# Tuning an antibody interface against a MIP18 family-like protein

The target was a MIP18 family-like domain-containing protein from Balneolaceae: MDSTPIDRRTIVRQLRDVIDPELGVNIVDLGLVYNILIGDDKVVLEYTVTTPGCPMRRYLQQEIEKALESIEEIDNYEAKIVWEPEWNVDMIKDDVEFFAHPPPQQRV

Starting antibody Fv, numbered sequentially along each chain: VH: QVQLVQSGAEVKKPGASVKVSCKAFGYTFTKSLIHWVRQAPGQGLEWVGWIFPLNGVAKYAQKFQGRVTMTRDTSISTAYMELSRLRSDDTAVYYCARDVLSGNSPNLDVWGQGTMVTVSS VL: DIQMTQSPSSVSASVGDRVTIACRASQDISNYLNWYQQRPGKAPQLLIYAASTLQSGVPSRFSGSGSGTDFTLTINSLQPEDFATYYCQQAWDRRVTFGGGTKLEIK

The predicted pose of the binder on its target:
Amino acid sequence: MDSTPIDRRTIVRQLRDVIDPELGVNIVDLGLVYNILIGDDKVVLEYTVTTPGCPMRRYLQQEIEKALESIEEIDNYEAKIVWEPEWNVDMIKDDVEFFAHPPPQQRV
Amino acid sequence: QVQLVQSGAEVKKPGASVKVSCKAFGYTFTKSLIHWVRQAPGQGLEWVGWIFPLNGVAKYAQKFQGRVTMTRDTSISTAYMELSRLRSDDTAVYYCARDVLSGNSPNLDVWGQGTMVTVSS
Amino acid sequence: DIQMTQSPSSVSASVGDRVTIACRASQDISNYLNWYQQRPGKAPQLLIYAASTLQSGVPSRFSGSGSGTDFTLTINSLQPEDFATYYCQQAWDRRVTFGGGTKLEIK
Repeated sequence: MDSTPIDRRTIVRQLRDVIDPELGVNIVDLGLVYNILIGDDKVVLEYTVTTPGCPMRRYLQQEIEKALESIEEIDNYEAKIVWEPEWNVDMIKDDVEFFAHPPPQQRV
Repeated sequence: QVQLVQSGAEVKKPGASVKVSCKAFGYTFTKSLIHWVRQAPGQGLEWVGWIFPLNGVAKYAQKFQGRVTMTRDTSISTAYMELSRLRSDDTAVYYCARDVLSGNSPNLDVWGQGTMVTVSS
Repeated sequence: DIQMTQSPSSVSASVGDRVTIACRASQDISNYLNWYQQRPGKAPQLLIYAASTLQSGVPSRFSGSGSGTDFTLTINSLQPEDFATYYCQQAWDRRVTFGGGTKLEIK
């Protein structure tokens, strides 16, 4: 029985459920997802944060991991923070229909 | 020119509310944060909170949680801060300031002229 | 909660002097430290960001240094218009905090 190939669009869709807890925009539309590398054995996600000292980095990492784990076709993954290029507001996607709802409160 | 212009001075009695406006000029209002910072007479700067005009999400200093509400109207590029249940120690100049969301850190590069709020019996 | 401590709280100096102002963070904030100048009756103005980078239009007599927890603002060849209060601000977290300020008096 053949396994279903990992679809980049499925990964992007799940990552759109991950909301940056500071700005309240999903991490795809916020421009925080830099690269999705789909290999034979492993999916590597390269992402960044809007503030390097943000205490919410661990929360964001955990939510990204939950999103990737929810995809049955992914057996092995790595989600890692990268710092180049530096994020800026011009990376927010031009056609974003943003949430009006506040993000969940987070405590470290 | 990039500029933030605030509403005029207010005099209020204890228990009232005040709403201060901050109109943005010369840049894309939704592509930055607006912080509110106050300064009591003769004292230093105190952060009140910020709003993201793109989606209206706001964060408040714990001291003000439950008494402050930050909103915006993107059609007129204007941010608002409302402070309720005023007391005499809320007497201060209230500033709005732009955080450009560039370089991963909050650089408050443009400030409004300030709005004096006086709370007296 | 990142506390910012400035010293001294005030300083008197003459035109042409070199003045230094210290700022200490309660935790490592790398180089995410800003300086503001506030002239009497005016709003603060961004002077330096990322510890040492001058904001556009700021005279070269201003400089910043430091990283981690200890930071310094230096004014070389003090001018009459430099009479102001100076604030540091941690830029590590968007929940910003300010130092208590240093009032510079020109004599």

Nothing was measured in a laboratory; all structures and effects on binding were a model's predictions.

## VH CDR2 and the CDR3 loops

The first mutant combined VH N55I, VH S105E and VL R94Y. VH N55 had hydrogen-bonded to the target's L23 backbone and touched its F98, VH S105 had grazed target T50, and VL R94 had bonded to target T50 and T51. Predicted affinity decreased sharply, so the starting design remained the reference, the best so far. The complex could not be modelled reliably, leaving the cause unclear.

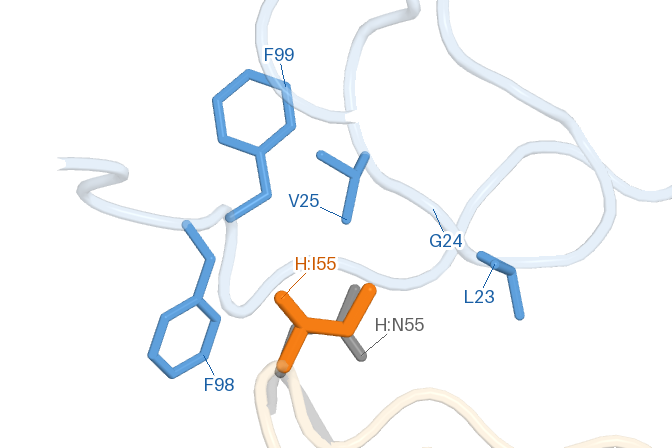
VH N55I laid onto the earlier pose near target L23 and F98, with the old side chain gray, the new one orange and target residues blue. Each close-up shows one of several predicted models, with close polar atoms joined by dashes; the text counts only contacts that most of the models share.

VH F52Y added a hydroxyl to a ring resting on target L23. This was predicted to weaken binding. Tyrosine kept that contact, but VH L54 and N55 lost target F98, suggesting that the hydroxyl disturbed the loop's fit.

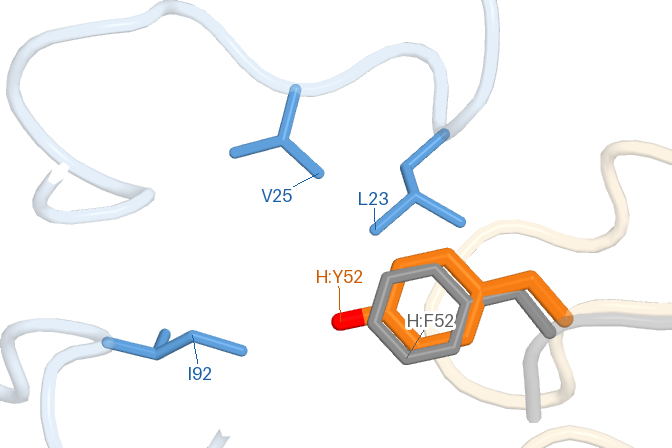
VH F52Y beside target L23, V25 and I92.

Next came VH N104Q, at a residue bonded to the target's W87 backbone, and VL Y32R, at one lying against target P52. Predicted affinity increased, and this mutant became the reference. The longer glutamine hydrogen-bonded to the target's T48 and V49 backbone and touched its T50, E86 and W87. Arginine retained target P52 and added a salt bridge to target E86. Extra reach, complementary charge or both could have helped.

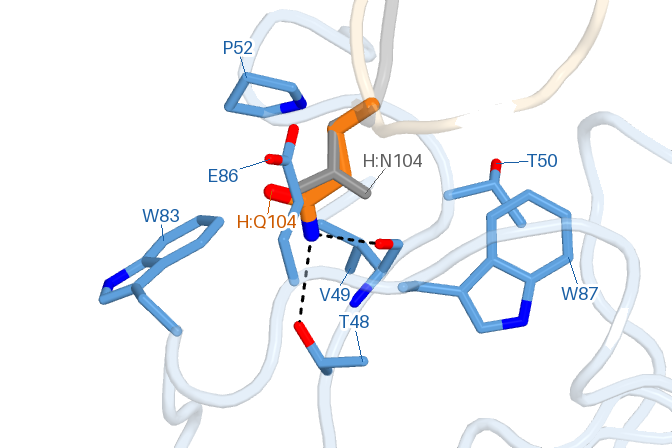
VH N104Q among target T48, V49, E86 and W87.

VH F52I replaced the ring on target L23 with a branched side chain. A large decrease in predicted affinity followed. No dependable pose emerged, but together with the tyrosine result, this suggested a preference for an unsubstituted aromatic ring.

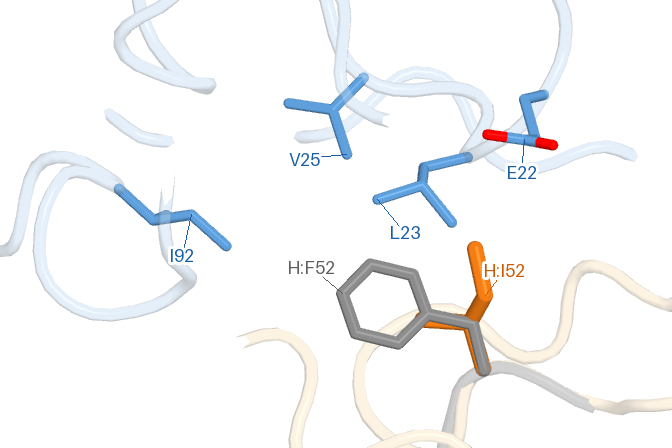
VH F52I laid onto the earlier pose near target L23 and I92.

## Around target E86 and G53

VH K31S and G103Y were tested together. The lysine had touched target V89 and paired with target D94, while the glycine had only skimmed target E86 to N88. The pair was predicted to weaken binding. Serine lost the salt bridge, tyrosine met target P52 and E86, and the pose shifted, costing VH Q104 its bond to target V49. Lost charge or added bulk may have been responsible.

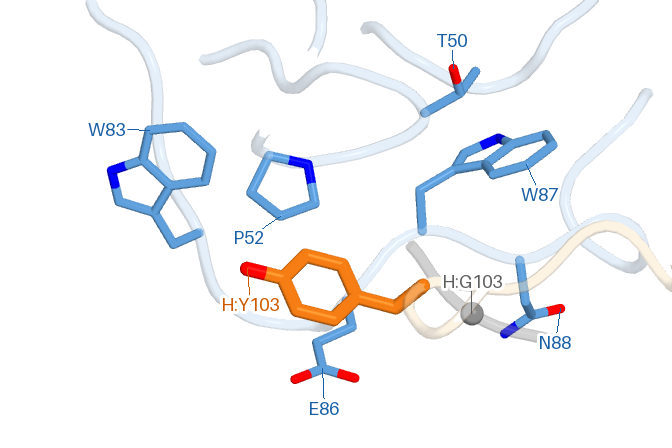
VH G103Y near target P52 and E86.

Another mutant carried VH Q104R, VL W92L and VL D93G. The glutamine had bonded to target T48 and V49. The tryptophan had covered target P52 and G53, sharing a backbone hydrogen bond with the latter, and the aspartate had touched target G53 near the like-charged target E22. Predicted affinity decreased greatly. Arginine paired with target E86, but the glutamine's bonds vanished, and leucine kept only packing against target G53. A new salt bridge apparently could not offset the combined losses.

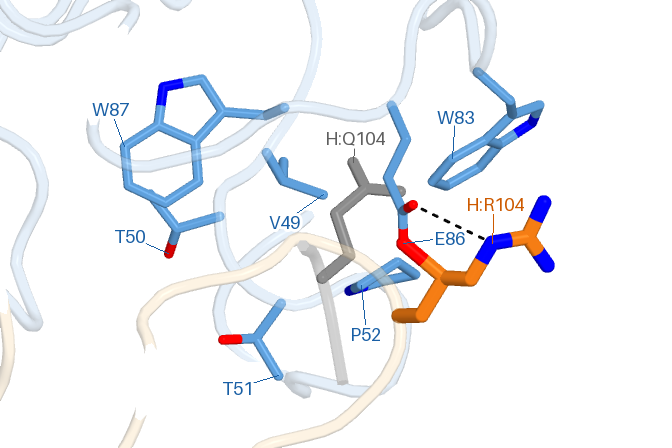
VH Q104R near target V49, E86 and W87.

VH V57T, VH Q104K and VL W92L changed residues that had contacted, respectively, the target's L23, its T48 region, and its P52 and G53. The combination was predicted to weaken binding. Threonine gained a bond to the target's L23 backbone, but lysine scarcely reached target E86 and leucine lost target P52. These losses probably outweighed the gain.

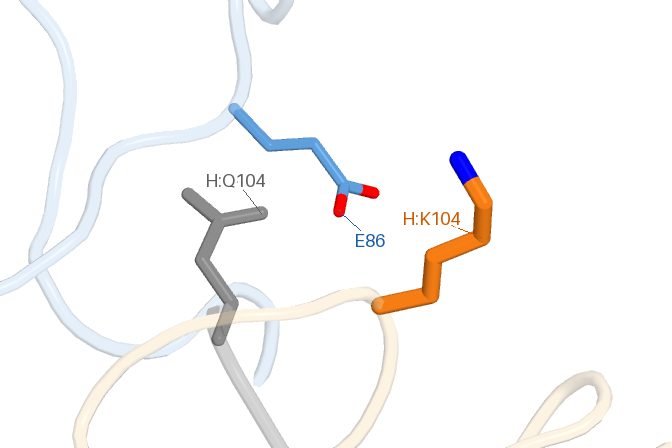
VH Q104K near target E86, with the old binder laid onto the new pose.

VH W50R came with VL D93S and R95L. The tryptophan had rested on target E22 and L23, the aspartate had sat near that same glutamate, and VL R95 had lacked a steady partner. Predicted affinity was essentially unchanged, and the reference stayed. VH R50 formed a salt bridge with target E22 but gave up the packing, while serine removed a like charge. Gains and losses may have cancelled.

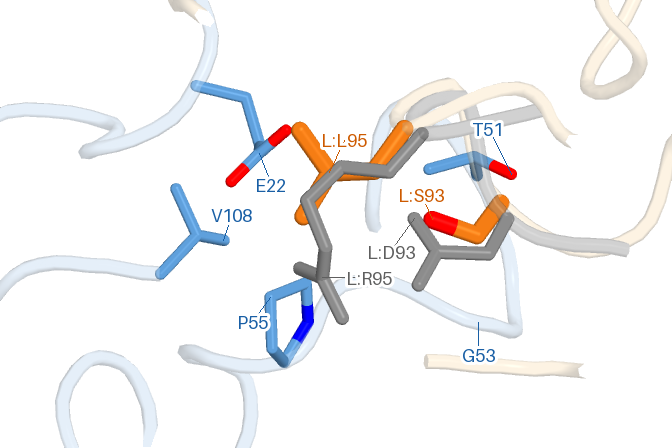
VL D93S and R95L near target E22, G53 and P55.

VH Q104Y changed only the glutamine bonded to target T48 and V49. Predicted affinity decreased. Tyrosine made neither bond and merely brushed target E86. Like arginine and lysine, it seemed unable to reproduce the amide's fit.

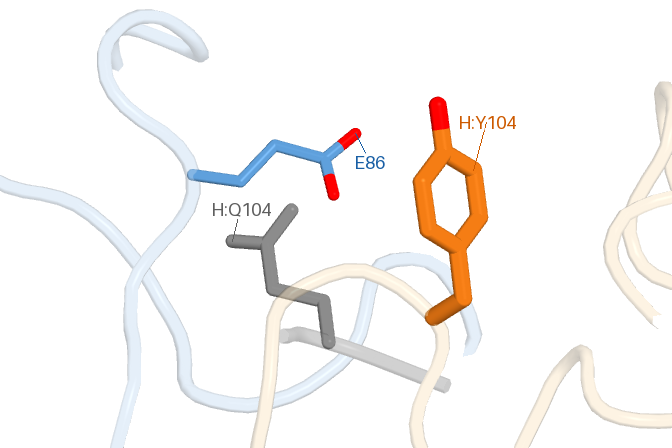
VH Q104Y near target E86, with the old binder laid onto the new pose.

VH K59M replaced a lysine that had bonded to the target's P21 backbone and touched its E22, while VL W92L removed the ring over target P52 and G53. Together they were predicted to weaken binding. Methionine found no lasting contact, and leucine lost target P52 and the backbone bond to target G53. Either loss could have mattered.

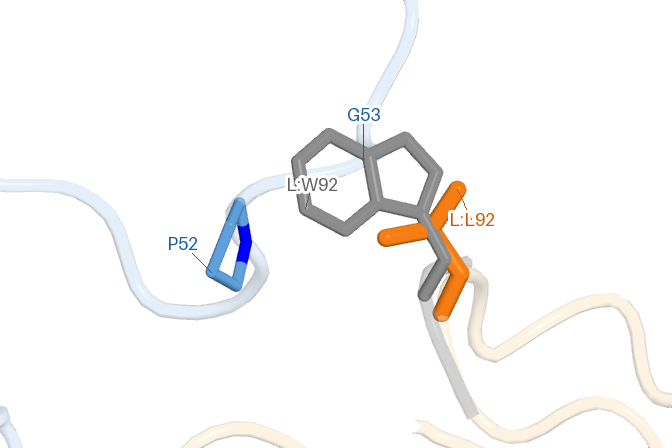
VL W92L beside target P52 and G53.

## VH CDR1 and VL CDR3

The next mutant joined VH K31L, VH N55V and VL D93Y. The lysine had paired with target D94, the asparagine had bonded to the backbone of target L23 and G24, and the aspartate had touched target G53. Predicted affinity decreased steeply. The replacements lay against target V89, V25 and G53, respectively, but this packing apparently did not compensate for the missing polar bonds.

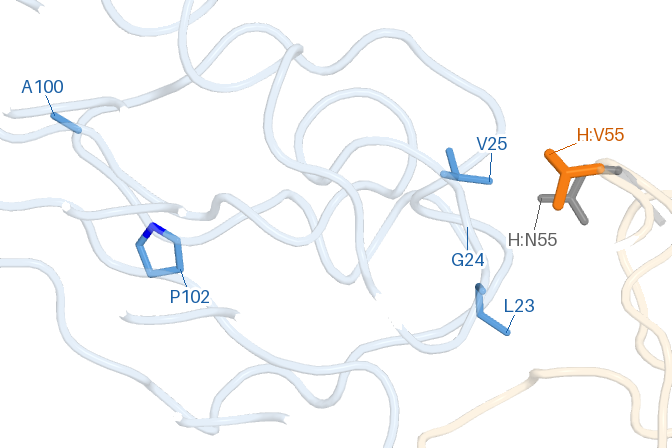
VH N55V beside target L23, G24 and V25.

VH K31R, VL D93T and VL R94Y altered the lysine at target V89 and D94, the aspartate near target E22, and the arginine bonded to target T50 and T51. This set was predicted to strengthen binding and became the reference. VH R31 bonded to the backbone of target V89 and I92, and threonine kept target G53 without the like charge. Tyrosine spread across target E22, L23, T50 and T51, hydrogen-bonding to T50. All were plausible contributors, though none was isolated. VL R94Y had also appeared in the first mutant, showing why a combination cannot settle the value of each mutation.

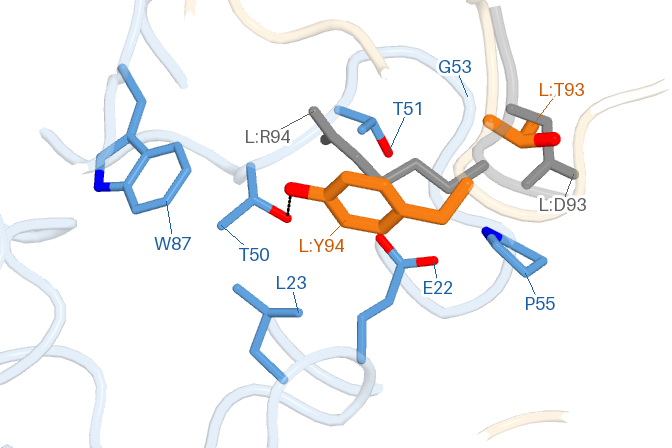
VL R94Y and D93T among target E22, L23, T50, T51 and G53.

VL W92I alone exchanged the ring covering target P52 and G53 for a smaller side chain. Predicted affinity decreased. Both contacts and the backbone bond survived, so they offered no explanation; perhaps tryptophan's broad face covered the site more fully.

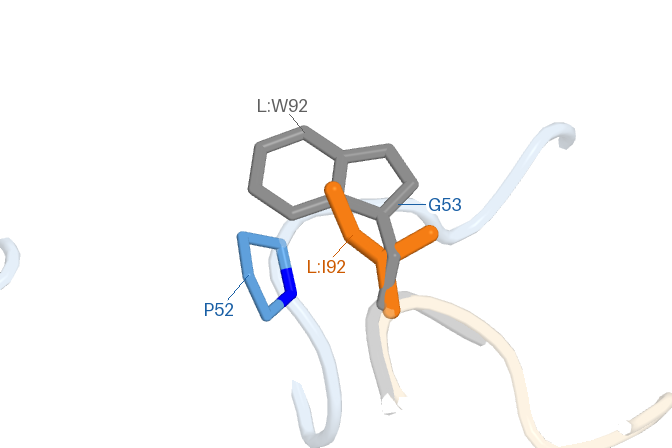
VL W92I beside target P52 and G53.

VH R31Y replaced the arginine bonded to target V89 and I92. It was predicted to weaken binding greatly. Only packing against target V89 remained, suggesting that this position needed a long, positively charged hydrogen-bond donor.

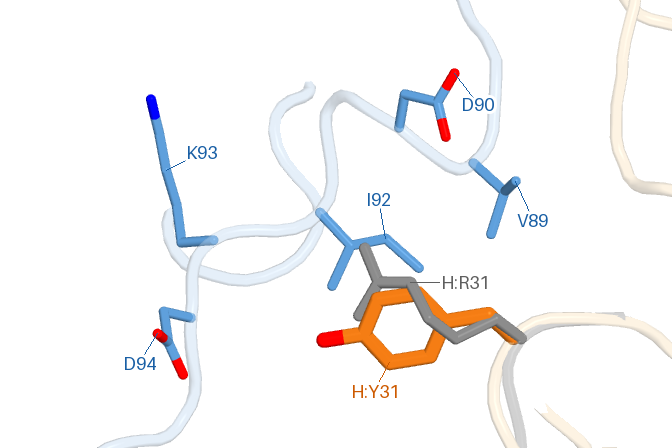
VH R31Y near target V89, I92 and D94.

## Around target L23 and V89

VH L33H, L54F and G56Y changed a leucine resting on target L23, a leucine grazing target V25, and a glycine with no stable contact. Predicted affinity decreased sharply. Phenylalanine met target V25 and V96, but histidine hardly reached target L23 and tyrosine only skimmed target P102. A polar ring beside a hydrophobic residue, or the loss of glycine's flexibility, may have been costly.

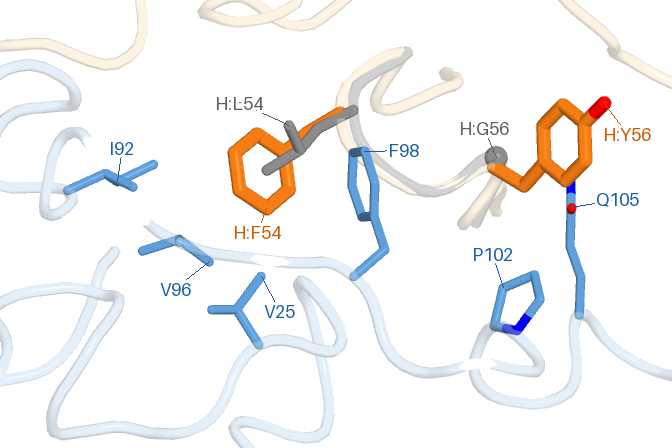
VH L54F and G56Y near target V25, V96 and P102.

VH L33Y enlarged that same leucine beside target L23. The result was a large decrease in predicted affinity. Tyrosine touched target L23 and V89, but the pose shifted: the backbone bond to target V89 passed from VH L101 to VH V100, and VL Y94 lost target L23. The ring was probably too bulky for the original arrangement.

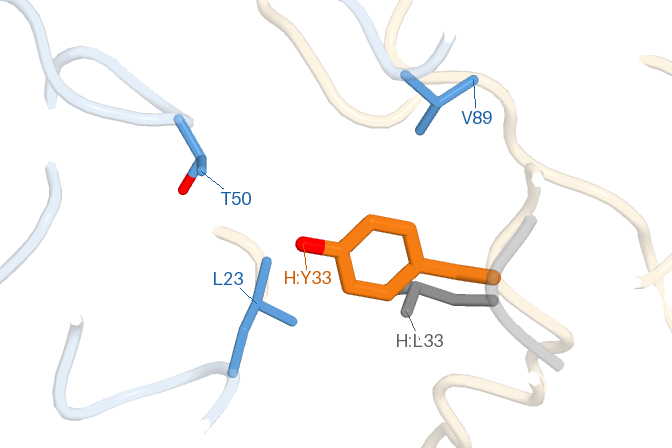
VH L33Y among target L23, T50 and V89.

VH L101M altered a residue that had lain against target W87 and V89, with a backbone bond to the latter. Predicted affinity increased, and the mutation was kept. Methionine preserved those interactions and also reached target L23, which VH L33 no longer packed against. Its longer, flexible chain likely fitted this hydrophobic patch better.

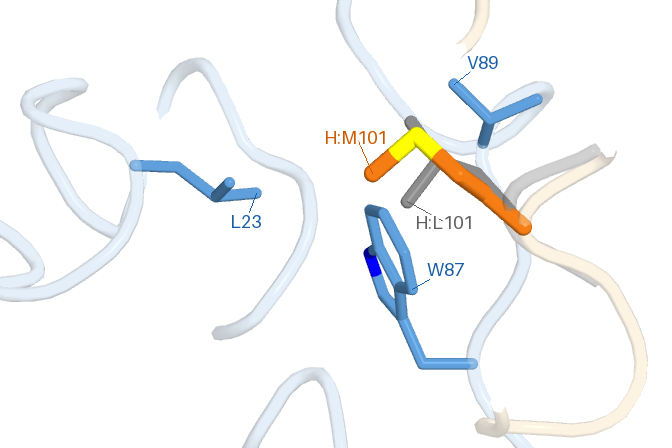
VH L101M among target L23, W87 and V89.

## The whole interface

The best design carried VH K31R, L101M and N104Q with VL Y32R, D93T and R94Y. Its interface was modelled with confidence, and its predicted affinity was far above that of the start.

Final sequence: VH: QVQLVQSGAEVKKPGASVKVSCKAFGYTFTRSLIHWVRQAPGQGLEWVGWIFPLNGVAKYAQKFQGRVTMTRDTSISTAYMELSRLRSDDTAVYYCARDVMSGQSPNLDVWGQGTMVTVSS VL: DIQMTQSPSSVSASVGDRVTIACRASQDISNRLNWYQQRPGKAPQLLIYAASTLQSGVPSRFSGSGSGTDFTLTINSLQPEDFATYYCQQAWTYRVTFGGGTKLEIK

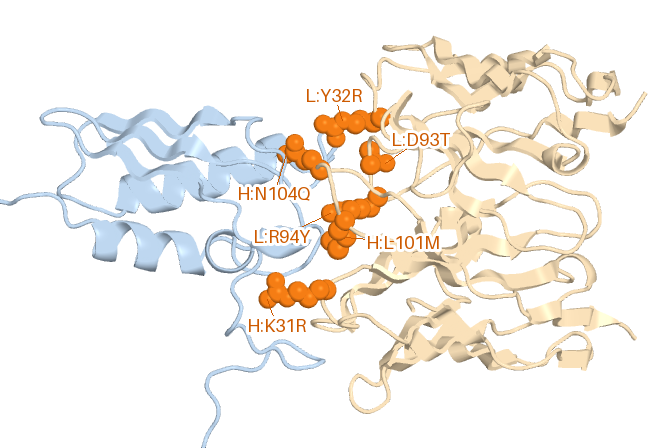
The final complex, with the target pale blue, the binder pale orange and side chains that differ from the start as orange spheres.

The predictions favored hydrophobic cover for target L23, supplied by VH W50, F52 and M101 and VL Y94, and a broad ring at VL 92 over target P52 and G53. They also favored well-placed hydrogen-bond donors: glutamine at VH 104 for target T48 and V49, arginine at VH 31 for the target's V89 to D94 stretch, and probably asparagine at VH 55 for the backbone of target L23 and G24. Arginine at VL 32 opposite target E86, a small neutral residue at VL 93 and tyrosine at VL 94 were supported only in combinations. The predictions argued against rings at VH 31 and 33, against tyrosine or isoleucine at VH 52, and against trading the VH 104 amide for charge or bulk.